The target was the HicB-like antitoxin of toxin-antitoxin system domain-containing protein.

Target sequence: MEYTVLVYKAEEGGYWAEVPALPGCYSQGETVEETIKNVKEAIEAHILALKEEEKVPVEEDFIIARVNVAESAAV

Starting minibinder: SALEVYERIMYQKFEYLKSLLNDGASRVKIAVNIMSLAYFMSKVLDEEDKEKIESIYSRAESVGRKGKGDVKEIVEEIIELIQ

Computed backbone of the complex, before any changes:
């Protein structure tokens, strides 16, 4: 089972992550790799804490795509 | 019940938040945990507190992303809502 994780760089240093399919599930770390490791543990704990009363959330299907734009479009 | 589970998680996260403050955790770590706590507060507390909880979340997110804000002020508001 897979969950999408969004990792953000903090301006003060370090990173934090959110899990769109699991509201309230966050993690942080000093590197991207540490943050990903920590969010995996946070996901597991989040699911375990809620499993008594709620179904395990299933992430909706979506596609992440990248598009190039011309530099001349920049302001 | 679902409410009882959410309430238990809310209090556990509140206790953890207090320990982070006591241990001198980074502002980013505190902010991220406030965001998590605010979500569970929104599930447990009354509708009349909704705007205050949303403000708490938004200000914590600003600390986490941009380093802007006063985490102590946010925590004081949380204490007033939970206790």
């Amino acid at each position: 089972m897979e969950y999408t994780v969004l990792v953000y760089k903090a301006e003060e240093g370090g990173y934090w992550a959110e899990v769109p399919a699991l509201p309230g599930c966050y993690s942080q770390g000093e590197t991207v790799e540490e943050t990903i490791k920590n969010v995996k543990e946070a996901i597991e704990a989040h699911i375990l804490a809620l499993k008594e009363e709620e179904k395990v959330p299933v992430e909706e299907d979506f596609i992440i795509a990248r598009v190039n734009v011309a530099e001349s479009a920049a302001v | 019940s679902a409410l009882e589970v959410y309430e238990r998680i809310m209090y556990q996260k509140f206790e953890y938040l207090k320990s982070l403050l006591n241990d001198g955790a980074s502002r980013v770590k505190i902010a991220v945990n406030i965001m998590s706590l605010a979500y569970f507060m929104s599930k447990v507390l009354d509708e009349e507190d909704k705007e205050k909880i949303e403000s708490i979340y938004s200000r914590a997110e600003s600390v986490g992303r941009k380093g802007k804000g006063d985490v102590k002020e946010i925590v004081e508001e949380i204490i007033e809502l939970i206790q």

Every structure and outcome here was a computational prediction, and none came from an assay.

The first candidate changed the binder's I to V at position 9, F to A at 40 and I to V at 79. I9 had rested against target A49 and L50, F40 against target H46, and I79 had no stable partner. With these mutations included, the binder was predicted to fall far short of the starting design. No reliable complex emerged. Shrinking hydrophobic side chains that faced the target's helix may have hurt, but no single mutation could be blamed.

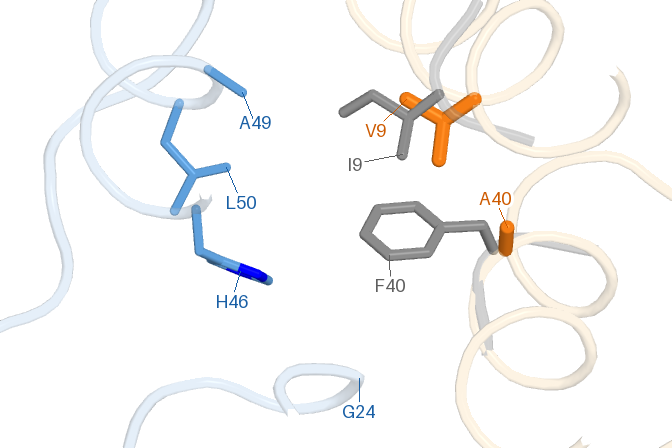
I to V at 9 and F to A at 40 near target H46, A49 and L50, with old side chains gray, new ones orange and target residues blue. Dashes in these pictures mark polar contacts in a single prediction; the text goes by what most predictions agree on, which may be fewer bonds.

Next came I to R at position 9, the first-helix contact with target A49 and L50. The predicted interaction suffered badly, and the binder could not be placed with confidence. A long, charged side chain probably suited this nonpolar patch poorly.

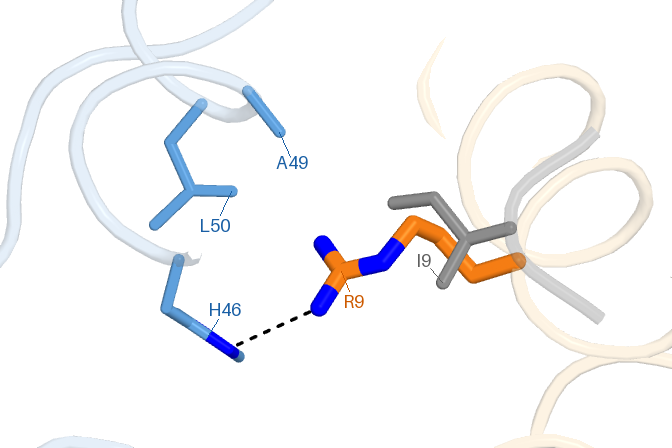
I to R at 9, beside target H46, A49 and L50.

We then saw A to S at position 38, a second-helix site with no lasting target contact. With the starting design as the baseline, this raised predicted affinity, and the candidate became the current lead. The serine made no lasting contact either, so the interface did not explain the gain.

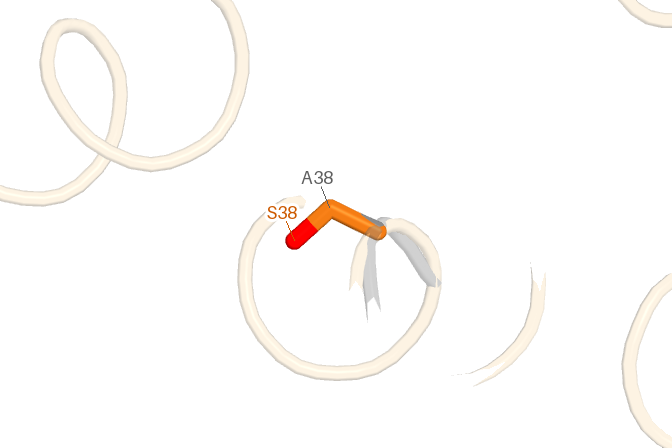
A to S at 38, with no target residue close enough to draw.

R to K at position 27 altered a residue that lay against target E12 and formed a salt bridge with it. Our model estimated that this diminished binding. Lysine only grazed E12, and binder V28 and V32 lost some contacts. The charge was the same, so arginine's reach and broad guanidinium group probably mattered.

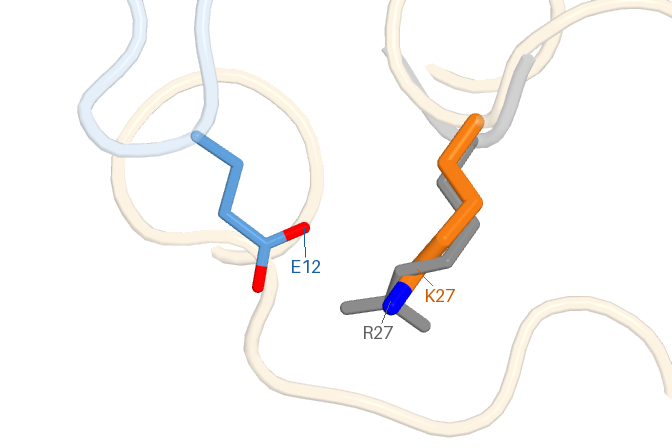
R to K at 27, beside target E12.

F to W at position 40 enlarged a ring that, in the current lead, touched target G24. With tryptophan introduced, predicted affinity fell. It reached target H46 and L50, while binder Y6 and I9 lost L50, suggesting that the larger ring crowded out its neighbours.

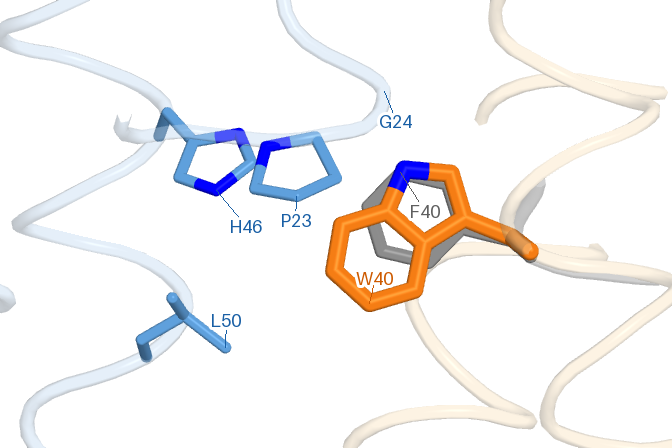
F to W at 40, near target P23, G24, H46 and L50.

S to E at position 36 replaced a hydrogen-bond partner of the target's G24 backbone. The binder carrying it was expected to underperform the current lead by a wide margin. No trustworthy arrangement was found. Glutamate was probably too long for the spot, and it could not donate a hydrogen bond as serine could.

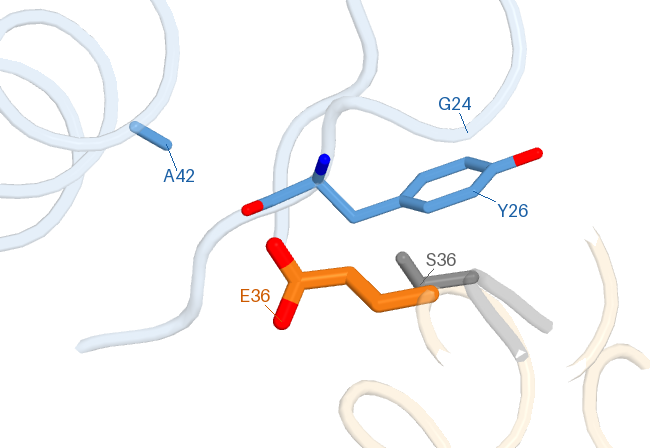
S to E at 36, near target G24, Y26 and A42.

In the third helix came G to L at position 64, where the glycine backbone had hydrogen-bonded to target W16. The modelled interaction benefited, and this became the current lead, with S38 retained. Leucine leaned on W16 and made a backbone hydrogen bond to target E11, as binder R65 had before. Covering the tryptophan and steadying the helix were both plausible reasons.

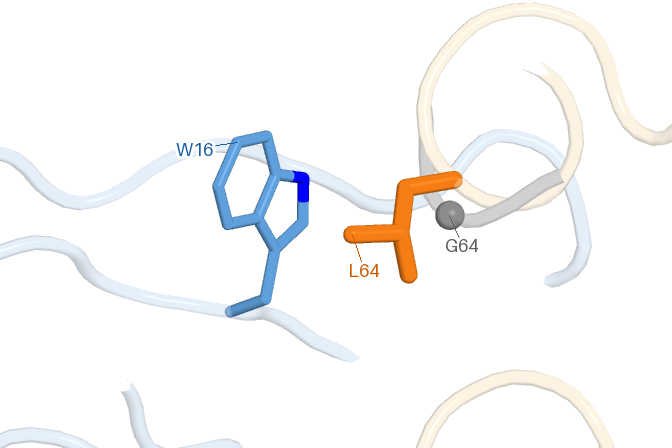
G to L at 64, beside target W16.

M to D at position 35 changed a side chain lying across target W16 and Y26. Against the current lead, it lowered predicted affinity sharply. Aspartate kept only Y26, and hydrogen bonds from binder Y6 and Y57 disappeared. A short, charged group was presumably a poor cover for aromatic rings.

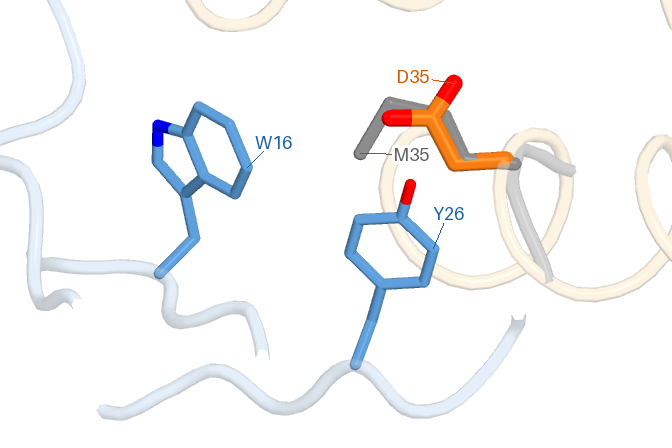
M to D at 35, beside target W16 and Y26.

Y to Q at position 39 exchanged the ring that sat on the target's loop at P23 and G24. Our model estimated a large loss of binding. Glutamine touched the same residues, so the contacts alone gave no explanation, though a flat ring may have fitted the proline and glycine more snugly.

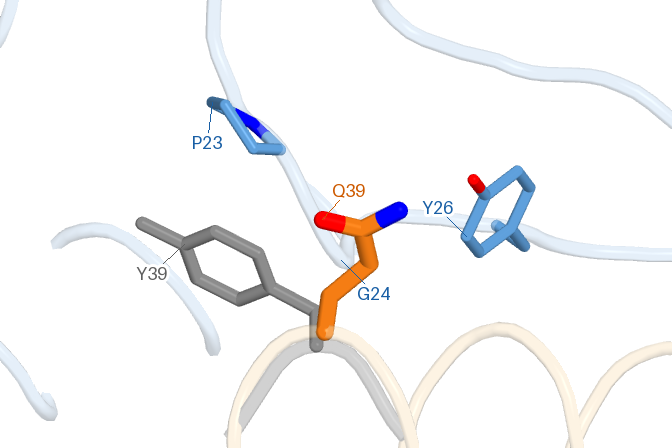
Y to Q at 39, near target P23, G24 and Y26.

Y to F at position 57 removed the hydroxyl from a residue hydrogen-bonded to target Y26. Predicted affinity held about steady, and the current lead stayed. Phenylalanine still met Y26 through its ring, so the hydrogen bond appeared dispensable.

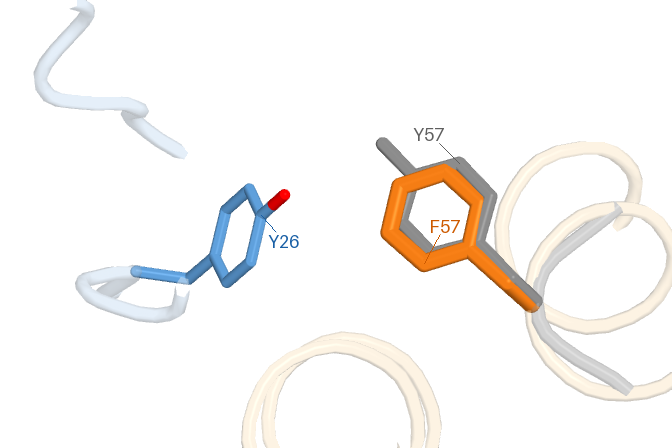
Y to F at 57, beside target Y26.

L to A at position 64 trimmed the residue that contacted target W16 and bonded to the E11 backbone. This binder was predicted to track the current lead closely, and leucine was kept. Alanine still touched W16, and the E11 bond returned to binder R65. Leucine's bulk therefore seemed unnecessary, and what both residues offered over glycine may have been a nonpolar side chain that favored a helix.

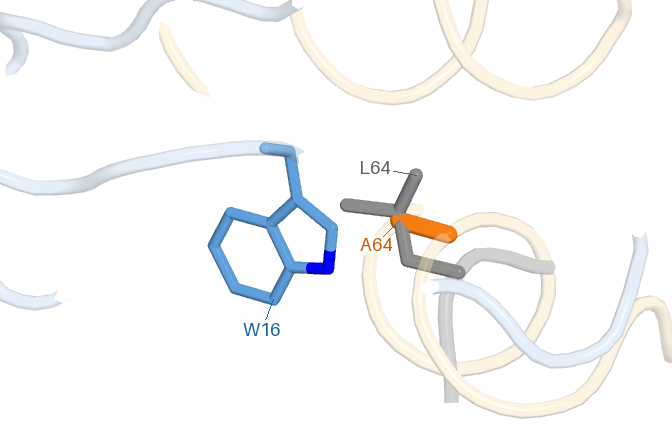
L to A at 64, beside target W16.

Another candidate combined Y to N at position 39, L to F at 64 and R to K at 65. Y39 had covered target P23 and G24, L64 had engaged target E11 and W16, and R65 had touched W16. The computed interaction suffered greatly, with no dependable complex to inspect. Losing the ring at 39 echoed the glutamine result, but these mutations were not separated.

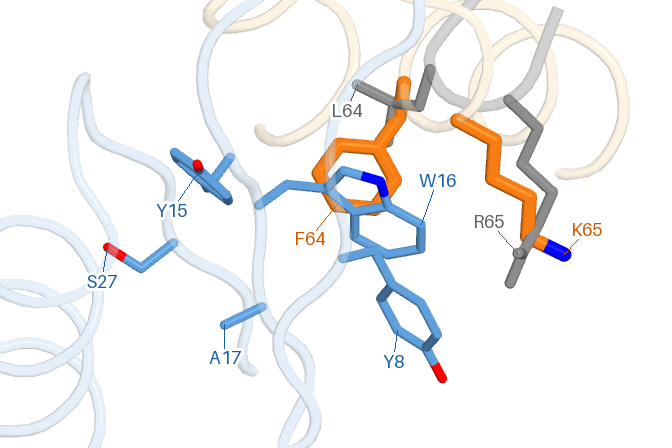
L to F at 64 and R to K at 65, laid onto the earlier design's pose near target Y8, Y15 and W16.

K to S at position 29 arrived with L to V at 64 and R to N at 65. K29 had lain against target Q28, while the other two shared target W16 and L64 also bonded to E11. Relative to the current lead, the set lowered predicted affinity steeply. Valine kept leucine's contacts, but serine and asparagine merely brushed the target, and binder V5 and I9 lost target L50. Shorter reach and weaker helix formation could both have contributed.

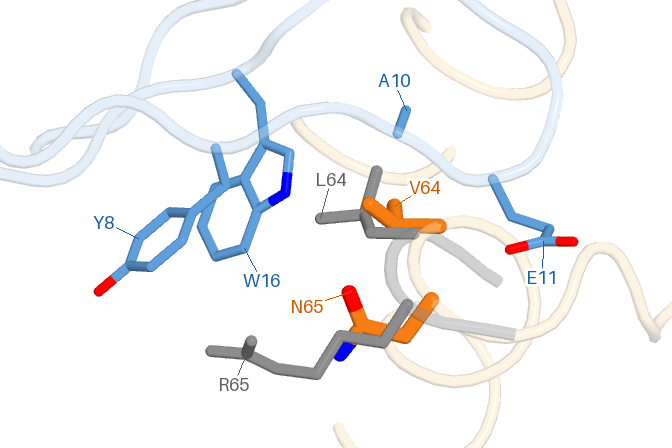
L to V at 64 and R to N at 65, near target Y8, A10, E11 and W16.

Then came V to R at position 28, Y to F at 57 and E to L at 61. V28 had touched target A10, Y57 had hydrogen-bonded to target Y26, and E61 had no persistent partner. Our model estimated that the combination boosted binding, and all three joined the current lead.

Arginine stretched along target A10, G14 and Q28, hydrogen-bonded to Q28 and the backbones of G13 and G29, and formed a salt bridge with E30. F57 met target Y26, and L61 settled on target W16. Since F57 had been neutral alone, the gain probably came from arginine's polar network, leucine's nonpolar contact, or both.

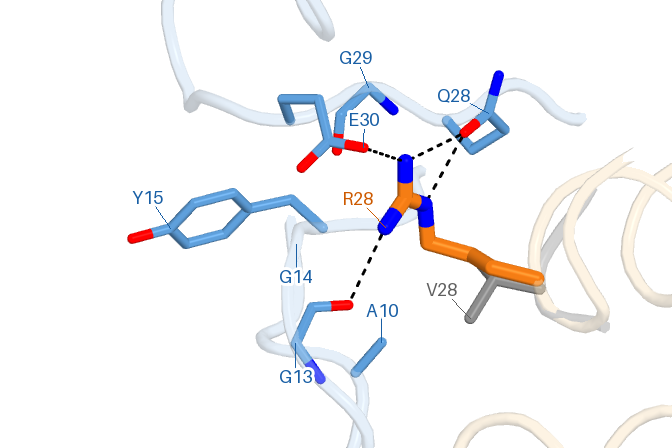
V to R at 28, among target A10, G13, G14, Q28, G29 and E30.

S to Y at position 36 was paired with Y to H at 39 and L to F at 61. The old residues had engaged the target's G24 backbone, P23 and G24, and W16, respectively. With these introduced, predicted affinity fell far. Y36 reached target C25 and A42, H39 traded P23 for H46, and F61 stayed on W16. Binder Y6 lost target L50 and E54, so the added bulk may have shifted the binder.

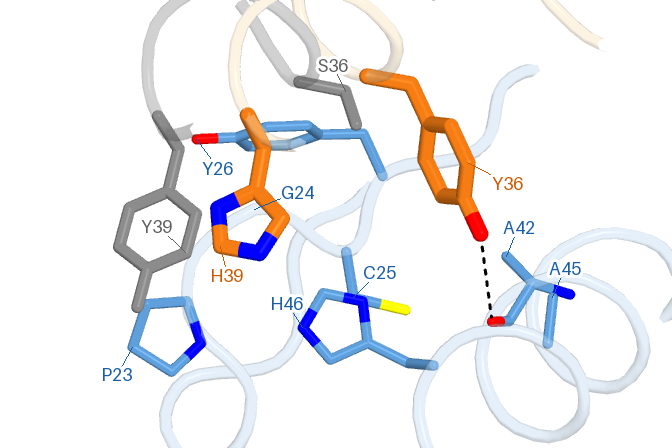
S to Y at 36 and Y to H at 39, near target P23, G24, C25, A42 and H46.

R to Q at position 28 came with L to R at 64 and R to M at 65. R28 had held its network around target Q28 and E30, L64 had engaged target E11 and W16, and R65 had only skimmed E11. This binder was expected to trail the current lead badly. The new glutamine bonded only to target E12. R64 found target E12, G13, Y15, W16 and Q28, and M65 reached A10, E11, E12 and W16. These contacts apparently could not offset losing the R28 network and binder Y6's hold on target L50 and E54.

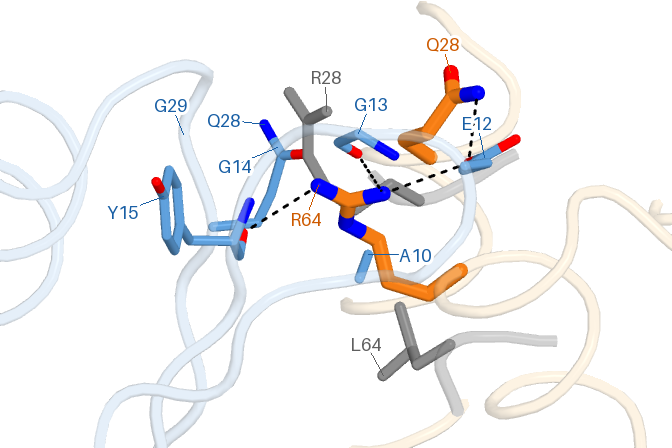
L to R at 64 and R to Q at 28, near target E12, G13, Y15 and Q28.

L to V at position 64 was also tried alone, again at the contact with target E11 and W16. The predicted interaction suffered. Valine kept both partners, although binder I9 lost target L50. Being branched close to the backbone, valine suits a helix less well than leucine or alanine, which may explain the difference.

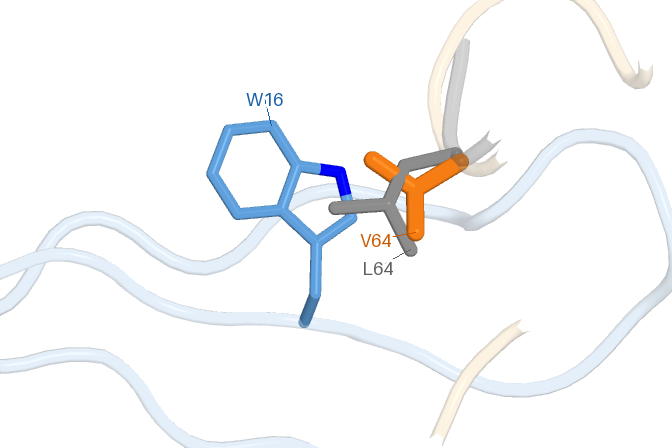
L to V at 64, beside target W16.

M to L at position 35 revisited the residue spanning target W16 and Y26. It kept predicted affinity near baseline, and methionine stayed. Leucine touched both rings, which, set beside the aspartate result, suggested that hydrophobic coverage mattered more than exact shape.

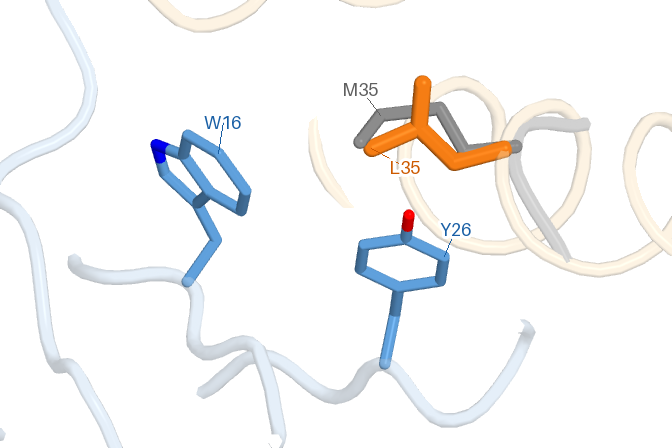
M to L at 35, beside target W16 and Y26.

The best design overall carried R28, S38, F57, L61 and L64. It was predicted to bind far better than the start, with a confidently modelled interface.

Final sequence: SALEVYERIMYQKFEYLKSLLNDGASRRKIAVNIMSLSYFMSKVLDEEDKEKIESIFSRALSVLRKGKGDVKEIVEEIIELIQ

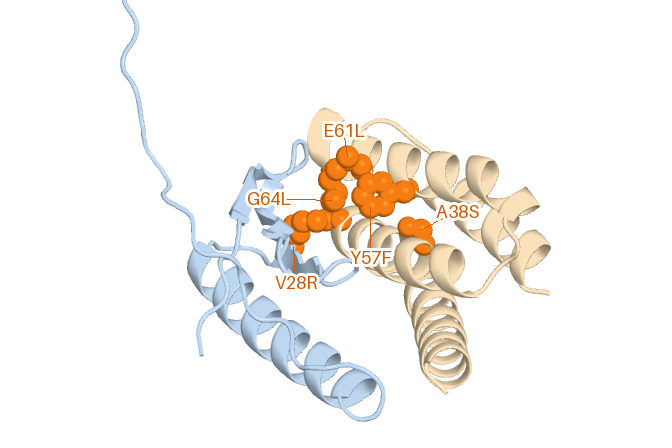
The final complex, with the target pale blue, the binder pale orange and side chains that differ from the start as orange spheres.

So what did this target want? The predictions favored nonpolar cover for its W16 and Y26, with methionine or leucine at binder position 35 and phenylalanine or tyrosine at 57. At 64 they favored leucine or alanine over glycine or valine. They preferred arginine at 27, facing target E12, and jointly favored arginine at 28, reaching target E30, with leucine at 61 on W16. Along the target's G24 loop and neighbouring helix, they favored a small hydrogen-bond donor at 36, tyrosine at 39, phenylalanine at 40 and isoleucine at 9, with binder Y6 holding target L50 and E54. Serine at 38 helped for reasons unseen. They disfavored charge at 9, 35 or 36, loss of the tyrosine at 39 and extra bulk at 40, and new contacts often failed to pay when established ones were lost.